Side-chain swaps in a minibinder for a Clostridium MaoC family dehydratase

Target, a MaoC family dehydratase from Clostridium (possibly one domain of it): MKININDMAYVNKEISEYDIDMFAKITGDYNKIHFNKEYSDKLIFKDRVAHGMLTASLISTVLGTKLPGEGCILLSINSKFIKPVYIGDKIKAIVRVKEIIYDSNKVIFETFCKNQQDCLVMTGEAVVKYRVK

Starting minibinder, 93 residues: NDEQAEQYRSFVESGRSNGYITDEQFRVLMELVDRVAAGAEEAEALAILQANGFSEEAQRKFIELVRAYKAGRENDANFAALMAIRVLRRENQ

The predicted pose of the binder on its target:
Amino acid sequence: MKININDMAYVNKEISEYDIDMFAKITGDYNKIHFNKEYSDKLIFKDRVAHGMLTASLISTVLGTKLPGEGCILLSINSKFIKPVYIGDKIKAIVRVKEIIYDSNKVIFETFCKNQQDCLVMTGEAVVKYRVK
Amino acid sequence: NDEQAEQYRSFVESGRSNGYITDEQFRVLMELVDRVAAGAEEAEALAILQANGFSEEAQRKFIELVRAYKAGRENDANFAALMAIRVLRRENQ
């Protein structure tokens, strides 16, 4: 597999109430900020806020299914959450090859999530180990 | 236990806050948690739901909640509560 600096891939995902429900079931995170409009409003948010980690998890989808795709192992990820994500937001999760470390078979990606208004909601970095199948 | 009952009340409050359940449904569901926390069995919970016009699907979902609550399965009970509220939202739309 050939990977080049600045190669990019992405996925799109509309964040639904169902997704937030399922993420809570998987993780046990039932915090009111994700489920109660009135509680969120008291914390200056417009609505219930999606779990930041749900949004960040879309980076894993890009890495595992698009670039590098099958046979990669996520070694590390960091995320800075810039803006809240709300139910109904359409998120574009993007990775871009920043650095390739050939002697250890690692790729460093810049990562981004943007909403439907092209506003950055998350930024970060991921390190993956890639393999020849 | 008391913490699980309070979490259930929080989900019902959220349902009203989000506009998913009616004030009448809110009142019945708050009574339901009080009765179940006080020891009411599944049959009594079902009777309350039936007497107050909850659909058969809603009855099944809330009974799943009662079962998970009595079994002490916290995550299952929380999820069942969310799903039960989602059924009511769909029916009220």
């Amino acid at each position: 597999m050939k990977i080049n600096i600045n190669d990019m891939a992405y996925v799109n995902k509309e964040i639904s109430e169902y997704d937030i429900d399922m993420f809570a079931k998987i993780t046990g995170d039932y915090n009111k900020i994700h489920f109660n409009k009135e509680y969120s409003d008291k914390l200056i948010f417009k609505d219930r806020v999606a779990h930041g980690m749900l949004t960040a998890s879309l980076i894993s989808t890009v890495l595992g299914t698009k670039l590098p795709g099958e046979g990669c192992i996520l070694l590390s990820i960091n995320s800075k959450f810039i803006k809240p994500v709300y139910i109904g937001d359409k998120i574009k999760a993007i990775v871009r090859v920043k650095e390739i470390i050939y002697d250890s078979n690692k790729v460093i990606f810049e990562t981004f999530c943007k909403n439907q208004q092209d506003c950055l909601v998350m930024t970060g970095e991921a390190v993956v180990k890639y393999r020849v199948k | 236990n008391d913490e699980q009952a309070e979490q259930y009340r929080s989900f019902v409050e959220s349902g009203r806050s989000n506009g998913y359940i009616t004030d009448e449904q809110f009142r019945v569901l708050m009574e339901l948690v009080d009765r179940v926390a006080a020891g009411a069995e599944e049959a009594e919970a079902l009777a309350i739901l039936q007497a107050n016009g909850f659909s058969e699907e809603a009855q099944r979902k809330f009974i799943e909640l009662v079962r998970a609550y009595k079994a002490g399965r916290e995550n299952d009970a929380n999820f069942a509560a969310l799903m039960a509220i989602r059924v009511l939202r769909r029916e009220n739309q």

The site is a patch of target helices and loops, with acidic E17, D21 and E38, basic K25, K37 and R48, aromatic Y30 and F35, and polar N36. The binder meets it with helix 1, the following loop and helix 5. All structures and outcomes here are computed predictions, not measurements. Each mutant is built on and compared with the reference, the best design so far.

Q: Is F11L/E24R favourable or unfavourable for binding?

A: Favourable, by prediction, and it becomes the reference. In binder helix 1, F11 rests against target Y30, which the smaller leucine only grazes. Position 24, in helix 2, has no lasting target contact before or after. Elsewhere, binder L82 gains packing against target D21, so a subtle resettling may help, but neither swap can be credited alone.

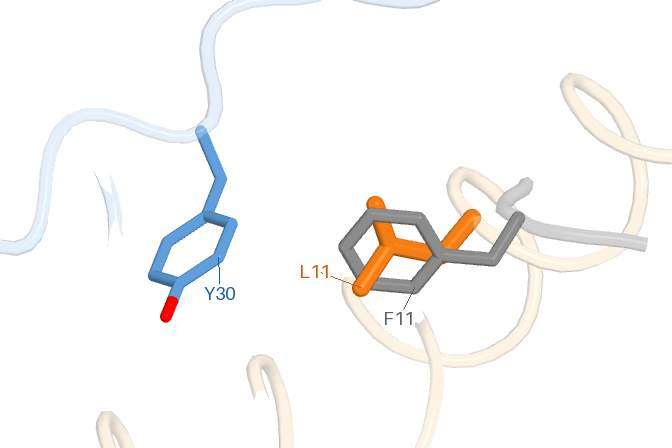
F11L beside target Y30, with the old side chain gray, the new one orange and the target blue. Throughout, dashed lines are the polar contacts of just the one model drawn; some don't hold up in repeat predictions, and the text doesn't count them.

Q: Is Y8L/S14A/V28A/Q59R harmful or helpful to the complex?

A: Helpful, the model predicts, and all four swaps carry forward. In helix 1, S14 lies against target F35 and N36; alanine keeps only the N36 contact, while binder L11 settles onto target Y30. Positions 8, 28 and 59 stay out of steady contact. Alanine's preference for helices may contribute, though the contacts offer no clear explanation.

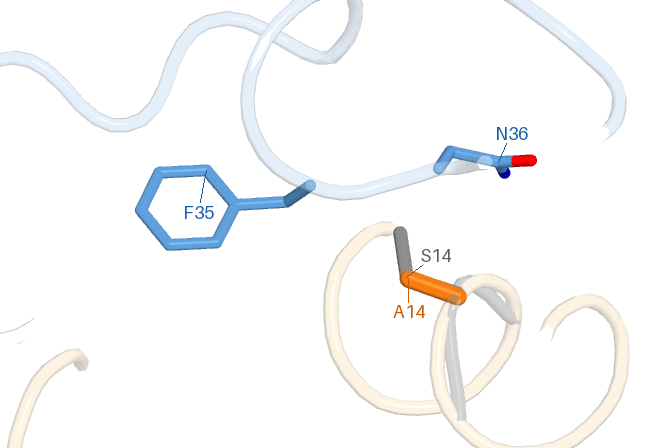
S14A with target F35 and N36.

Q: What is the expected binding outcome of Y20D/A71S?

A: Probably improved binding, making this the new reference. The binder's loop residue Y20 hydrogen-bonds to target E17 and R48, and the shorter aspartate gives up both bonds. Position 71, in helix 4, has no regular partner either way. Binder N75 and L82 lose some packing, and binder R86 and R89 now sit near the similarly charged target R48. These changes do not explain the gain.

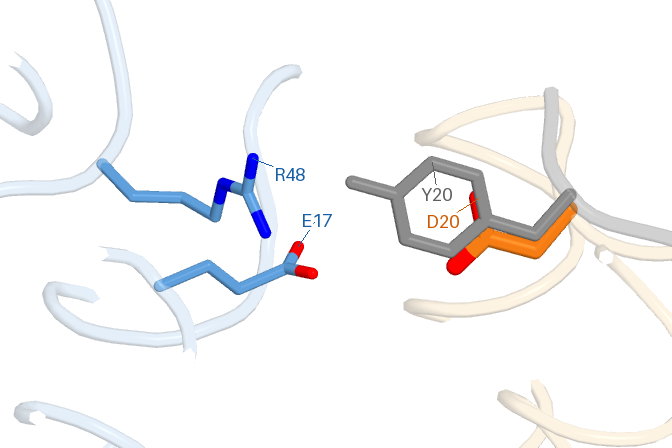
Y20D with target E17 and R48.

Q: Would A14V/N18D be a step backward for this binder?

A: Yes, predicted binding worsens greatly. In helix 1, N18 hydrogen-bonds to the target backbone at F35 and K37. Aspartate keeps the K37 bond and adds one to target N36, but loses F35, plausibly because it lacks the amide's hydrogen-bond donor. Valine at 14 reaches target K32 as well as N36, and its branched shape, less suited to a helix, may add to the cost.

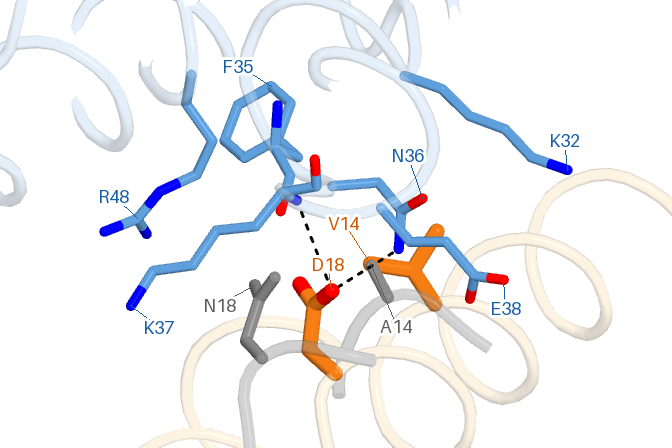
N18D and A14V with target K32, F35, N36, K37, E38 and R48.

Q: Is the N18Q/R89L mutant expected to keep, gain or lose binding?

A: It is expected to lose a great deal. Glutamine lengthens the side chain that bonds to the target backbone at F35 and K37, while leucine removes the helix 5 charge that pairs with target E17. The model cannot place this mutant reliably, so its contacts are unknown and either swap could be responsible.

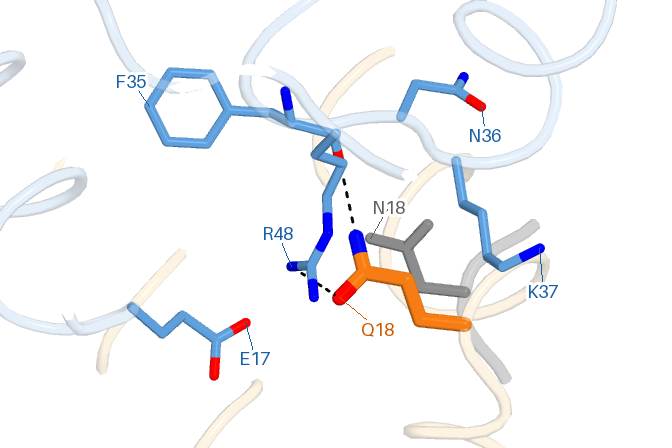
N18Q with target E17, F35, N36, K37 and R48.

Q: Is N75D/N78L/R86I/R89K favourable or unfavourable for binding?

A: Strongly unfavourable in the prediction. All four positions lie in helix 5. In the reference, N75 hydrogen-bonds to target Y30 and the K25 backbone, N78 leans on that same tyrosine, R86 forms salt bridges with target E17 and D21, and R89 pairs with target E17. No dependable arrangement emerges for the mutant. Isoleucine's inability to pair with those acids is one possible cause.

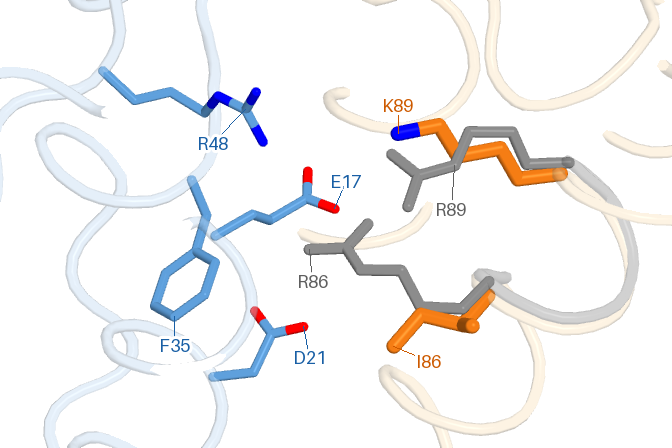
R86I and R89K laid onto the reference pose, with target E17, D21, F35 and R48.

Q: Is A14S/S17E/N18E harmful or helpful to the complex?

A: Very harmful, as modelled. Serine at 14 adds a hydrogen bond to target N36. Glutamate at binder position 17 keeps serine's bond to that asparagine, but loses the one to the backbone of target E38 and brings a negative charge beside that acid. Glutamate at 18 holds the target backbone at K37 but not F35. Repulsion and lost backbone bonds probably outweigh the addition.

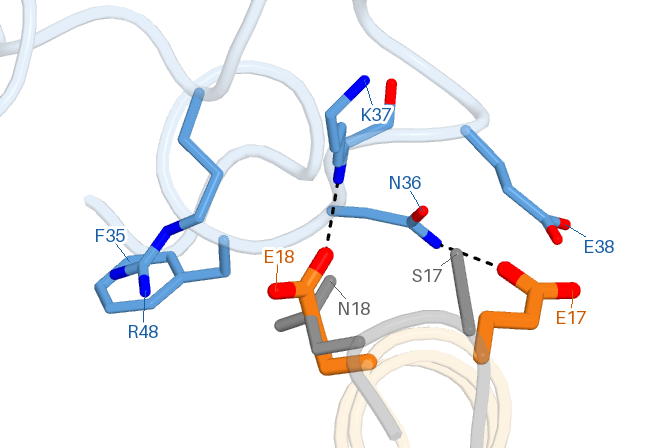
N18E and S17E with target F35, N36, K37, E38 and R48.

Q: What is the expected binding outcome of N18Q/A28V?

A: Probably diminished binding. Position 28, in helix 2, returns to valine and still makes no steady contact. Glutamine at 18 retains the packing and backbone bond at target K37 but misses F35, and binder S17 loses its bond to the backbone of target E38. This suggests that the amide's reach matters, although the valine may share the blame.

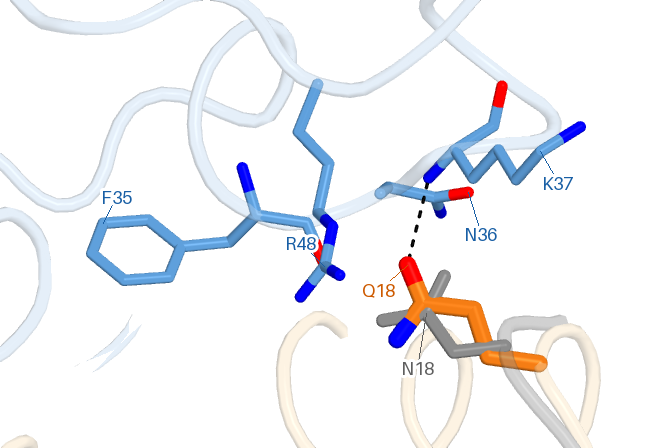
N18Q with target F35, N36, K37 and R48.

Q: Would S10K/N18V/D76K be a step backward for this binder?

A: Yes, a long one for predicted binding. Binder S10 only brushes target K32, whereas D76 in helix 5 forms a salt bridge with target K25. The swaps would put a lysine near each of these target lysines, and valine cannot make the side-chain hydrogen bonds of N18. These remain inferred causes, since the mutant's placement is uncertain.

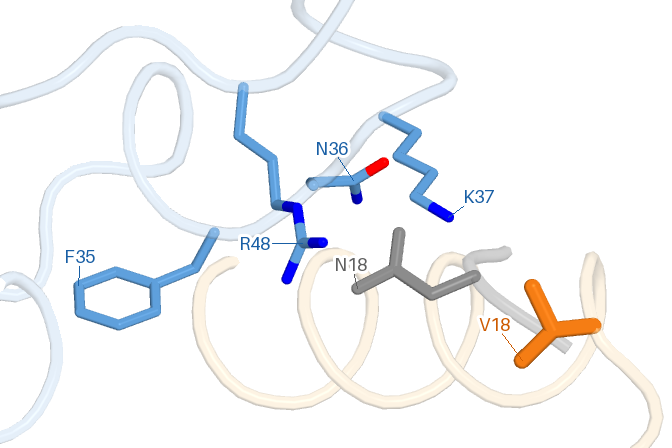
N18V laid onto the reference pose, with target F35, N36, K37 and R48.

Q: Should we expect S17D/R86Y to keep, gain or lose binding?

A: A heavy loss is predicted. Tyrosine at 86 still touches target E17 and hydrogen-bonds to D21, but cannot replace arginine's salt bridges. Aspartate at 17 keeps the bond to target N36, yet loses the E38 backbone bond and sets acid beside acid. The salt bridge from binder D76 to target K25 also disappears. Poorer charge matching on both helices is a reasonable explanation.

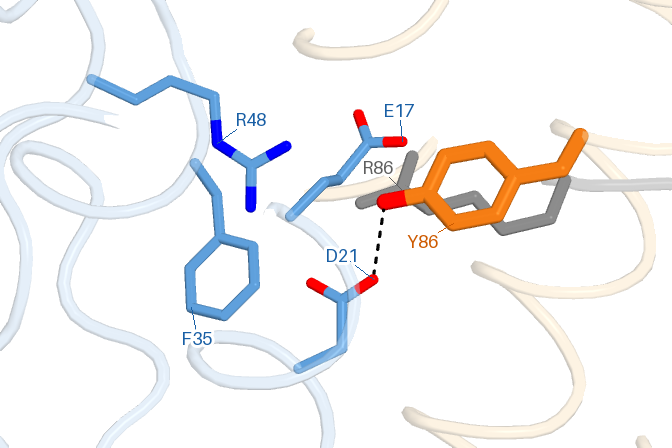
R86Y with target E17, D21, F35 and R48.

Q: Is A14L/F79L/L82D favourable or unfavourable for binding?

A: It is computed to be highly unfavourable. In helix 5, F79 lies against target M22 and K25, and L82 against target D21 and F35. The mutant has no trustworthy bound structure. Plausibly, leucine covers less surface than the ring at 79, aspartate at 82 repels target D21, and leucine at 14 crowds target N36.

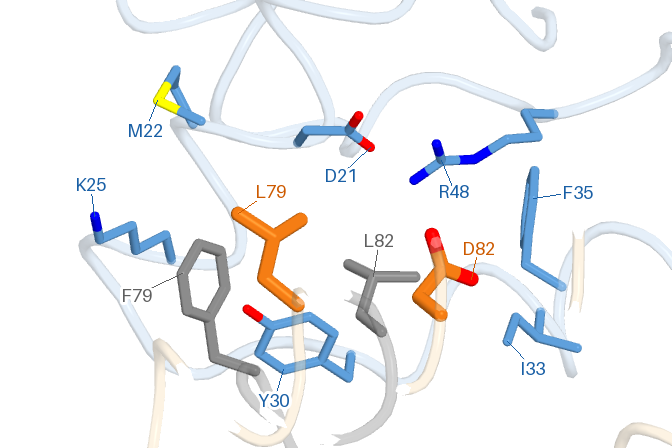
F79L and L82D with target D21, M22, K25, Y30, I33, F35 and R48.

Q: Is D76A/R86M harmful or helpful to the complex?

A: Severely harmful, according to the prediction. The swaps remove helix 5 salt bridges, from D76 to target K25 and from R86 to target E17 and D21. Neither neutral replacement finds a steady partner, and the binder sits differently on the target. The charge pairs may help set its orientation, though their separate contributions are unresolved.

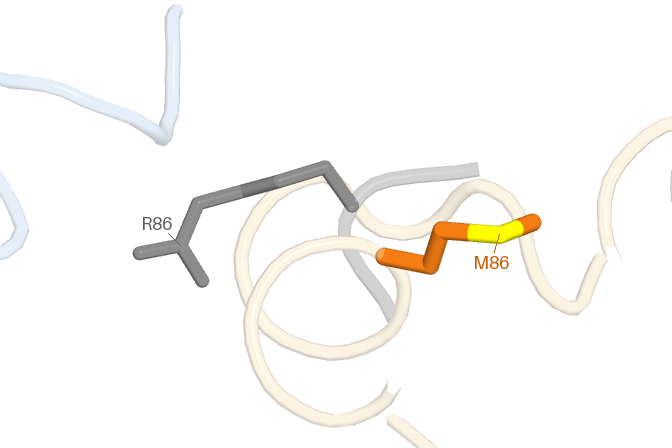
R86M with the old binder laid onto the new pose, where no target residue is close enough to draw.

Q: What is the expected binding outcome of Q7R/A14H/L82H?

A: Probably much diminished binding. In the reference, binder Q7 skims target Y30, A14 sits against target N36, and L82 meets target D21 and F35. The model finds no convincing fit for the mutant. Rigid, polar histidine rings may be poorly suited to spaces that hold a methyl group and a leucine.

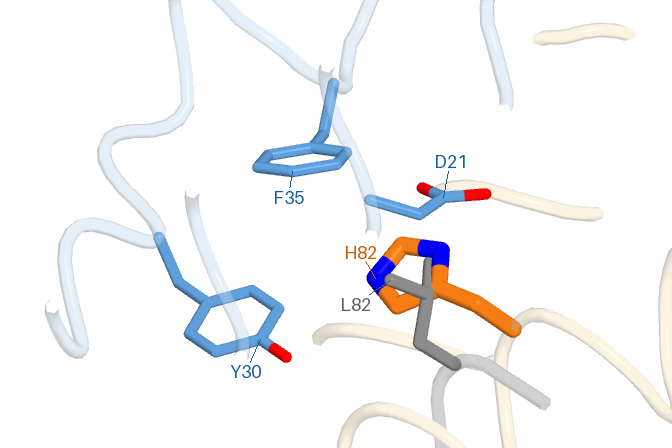
L82H with target D21, Y30 and F35.

Q: Would A81L/M83Q/A84G be a step backward for this binder?

A: No, it is a predicted step forward and becomes the reference. In helix 5, M83 simply rests on target D21, whereas glutamine hydrogen-bonds to that acid and lies against target Y18. Positions 81 and 84 have no stable target contact in either form. Elsewhere, binder L11 gains packing against target F35, while binder S17, N75 and F79 give up some hydrogen bonding. A polar partner for the acid could explain the gain, but the glutamine is not tested alone.

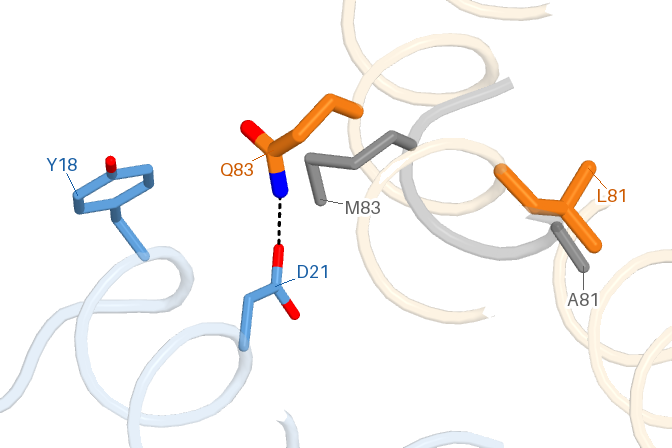
M83Q and A81L with target Y18 and D21.

Q: Is the S17R/N18T mutant expected to keep, gain or lose binding?

A: It is expected to lose binding sharply. Arginine at 17 trades serine's hydrogen bond to target N36 for a salt bridge with target E38. Threonine at 18 hardly reaches target K37 and makes neither of asparagine's backbone bonds. The new charge pair apparently cannot make up for those losses.

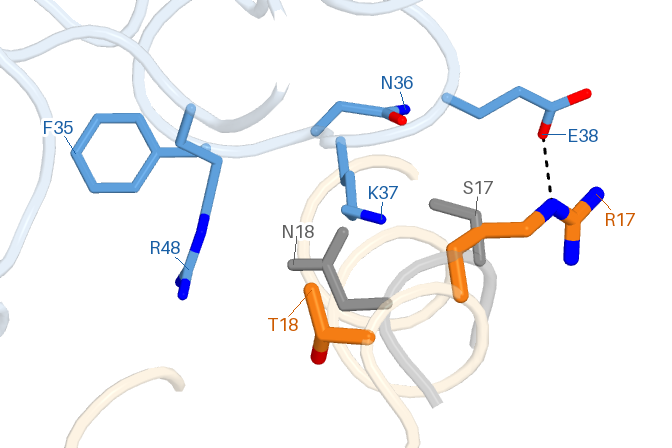
N18T and S17R with target F35, N36, K37, E38 and R48.

Q: Is S10G/N75M/R89K favourable or unfavourable for binding?

A: Very unfavourable, as computed. Binder N75 hydrogen-bonds to the backbone of target K25; methionine instead lies on target T27 and G28, keeping the main-chain bond to Y30. Lysine at 89 preserves the salt bridge with target E17. Glycine at 10 drops a faint contact with target K32. The lost asparagine bond, or a helix 1 loosened by glycine, could account for the decline.

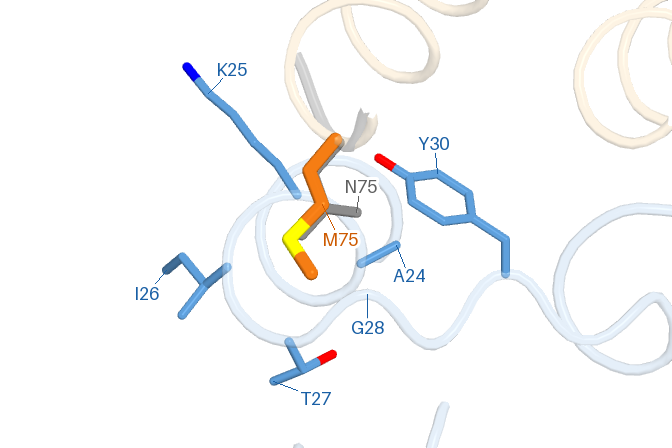
N75M with target A24, K25, I26, T27, G28 and Y30.

Q: Is S10F/A14Q/Q83F harmful or helpful to the complex?

A: It is predicted to be very harmful, so the reference stands. Small binder residues near target K32 and N36 become bulky, and phenylalanine at 83 cannot supply glutamine's hydrogen bond to target D21. Crowding and the missing bond are plausible causes, but the modelled complex is too uncertain to show either.

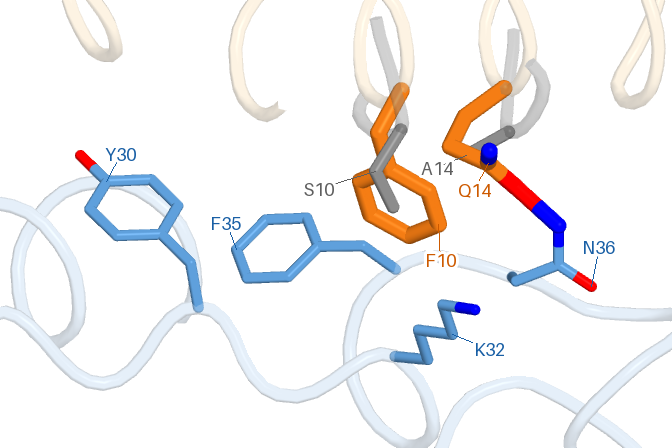
A14Q and S10F with target Y30, K32, F35 and N36.

The best design combines F11L/E24R, Y8L/S14A/V28A/Q59R, Y20D/A71S and A81L/M83Q/A84G. It is predicted to bind far better than the start, with a confidently modelled interface.

Final sequence: NDEQAEQLRSLVEAGRSNGDITDRQFRALMELVDRVAAGAEEAEALAILQANGFSEEARRKFIELVRAYKSGRENDANFALLQGIRVLRRENQ

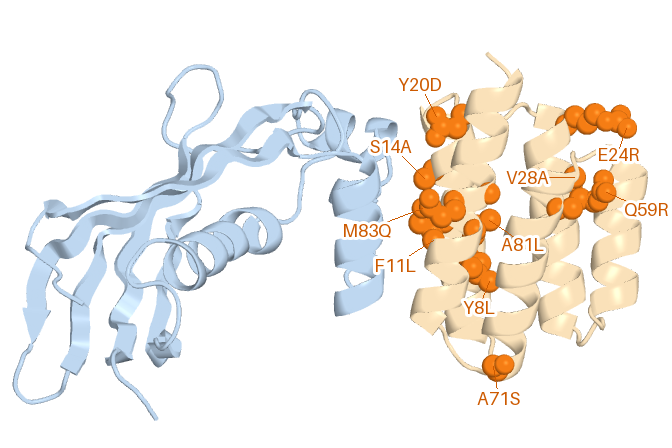
The whole final complex, with the target pale blue, the binder pale orange and side chains that differ from the start as orange spheres.

Q: What does this target want from a binder?

A: On binder helix 1, the predictions favour leucine at 11 against target Y30 and F35, small residues at 14 and 17 beside target N36, and asparagine at 18 bonding to the target backbone at F35 and K37. Every mutant that replaces this asparagine fares worse.

On helix 5, they favour asparagines at 75 and 78 by target Y30, with hydrophobic F79 and L82 covering the target surface around M22 and F35. The target's acids are met by hydrogen-bond donors and positive charge: binder Q83 for D21, R89 for E17, and R86 for both.

The predictions argue against bulk at binder position 14, acids at 17 or 82, and loss of the asparagine at 75 or the arginine at 86. Since every mutant combines swaps, these preferences are inferred from the overall pattern.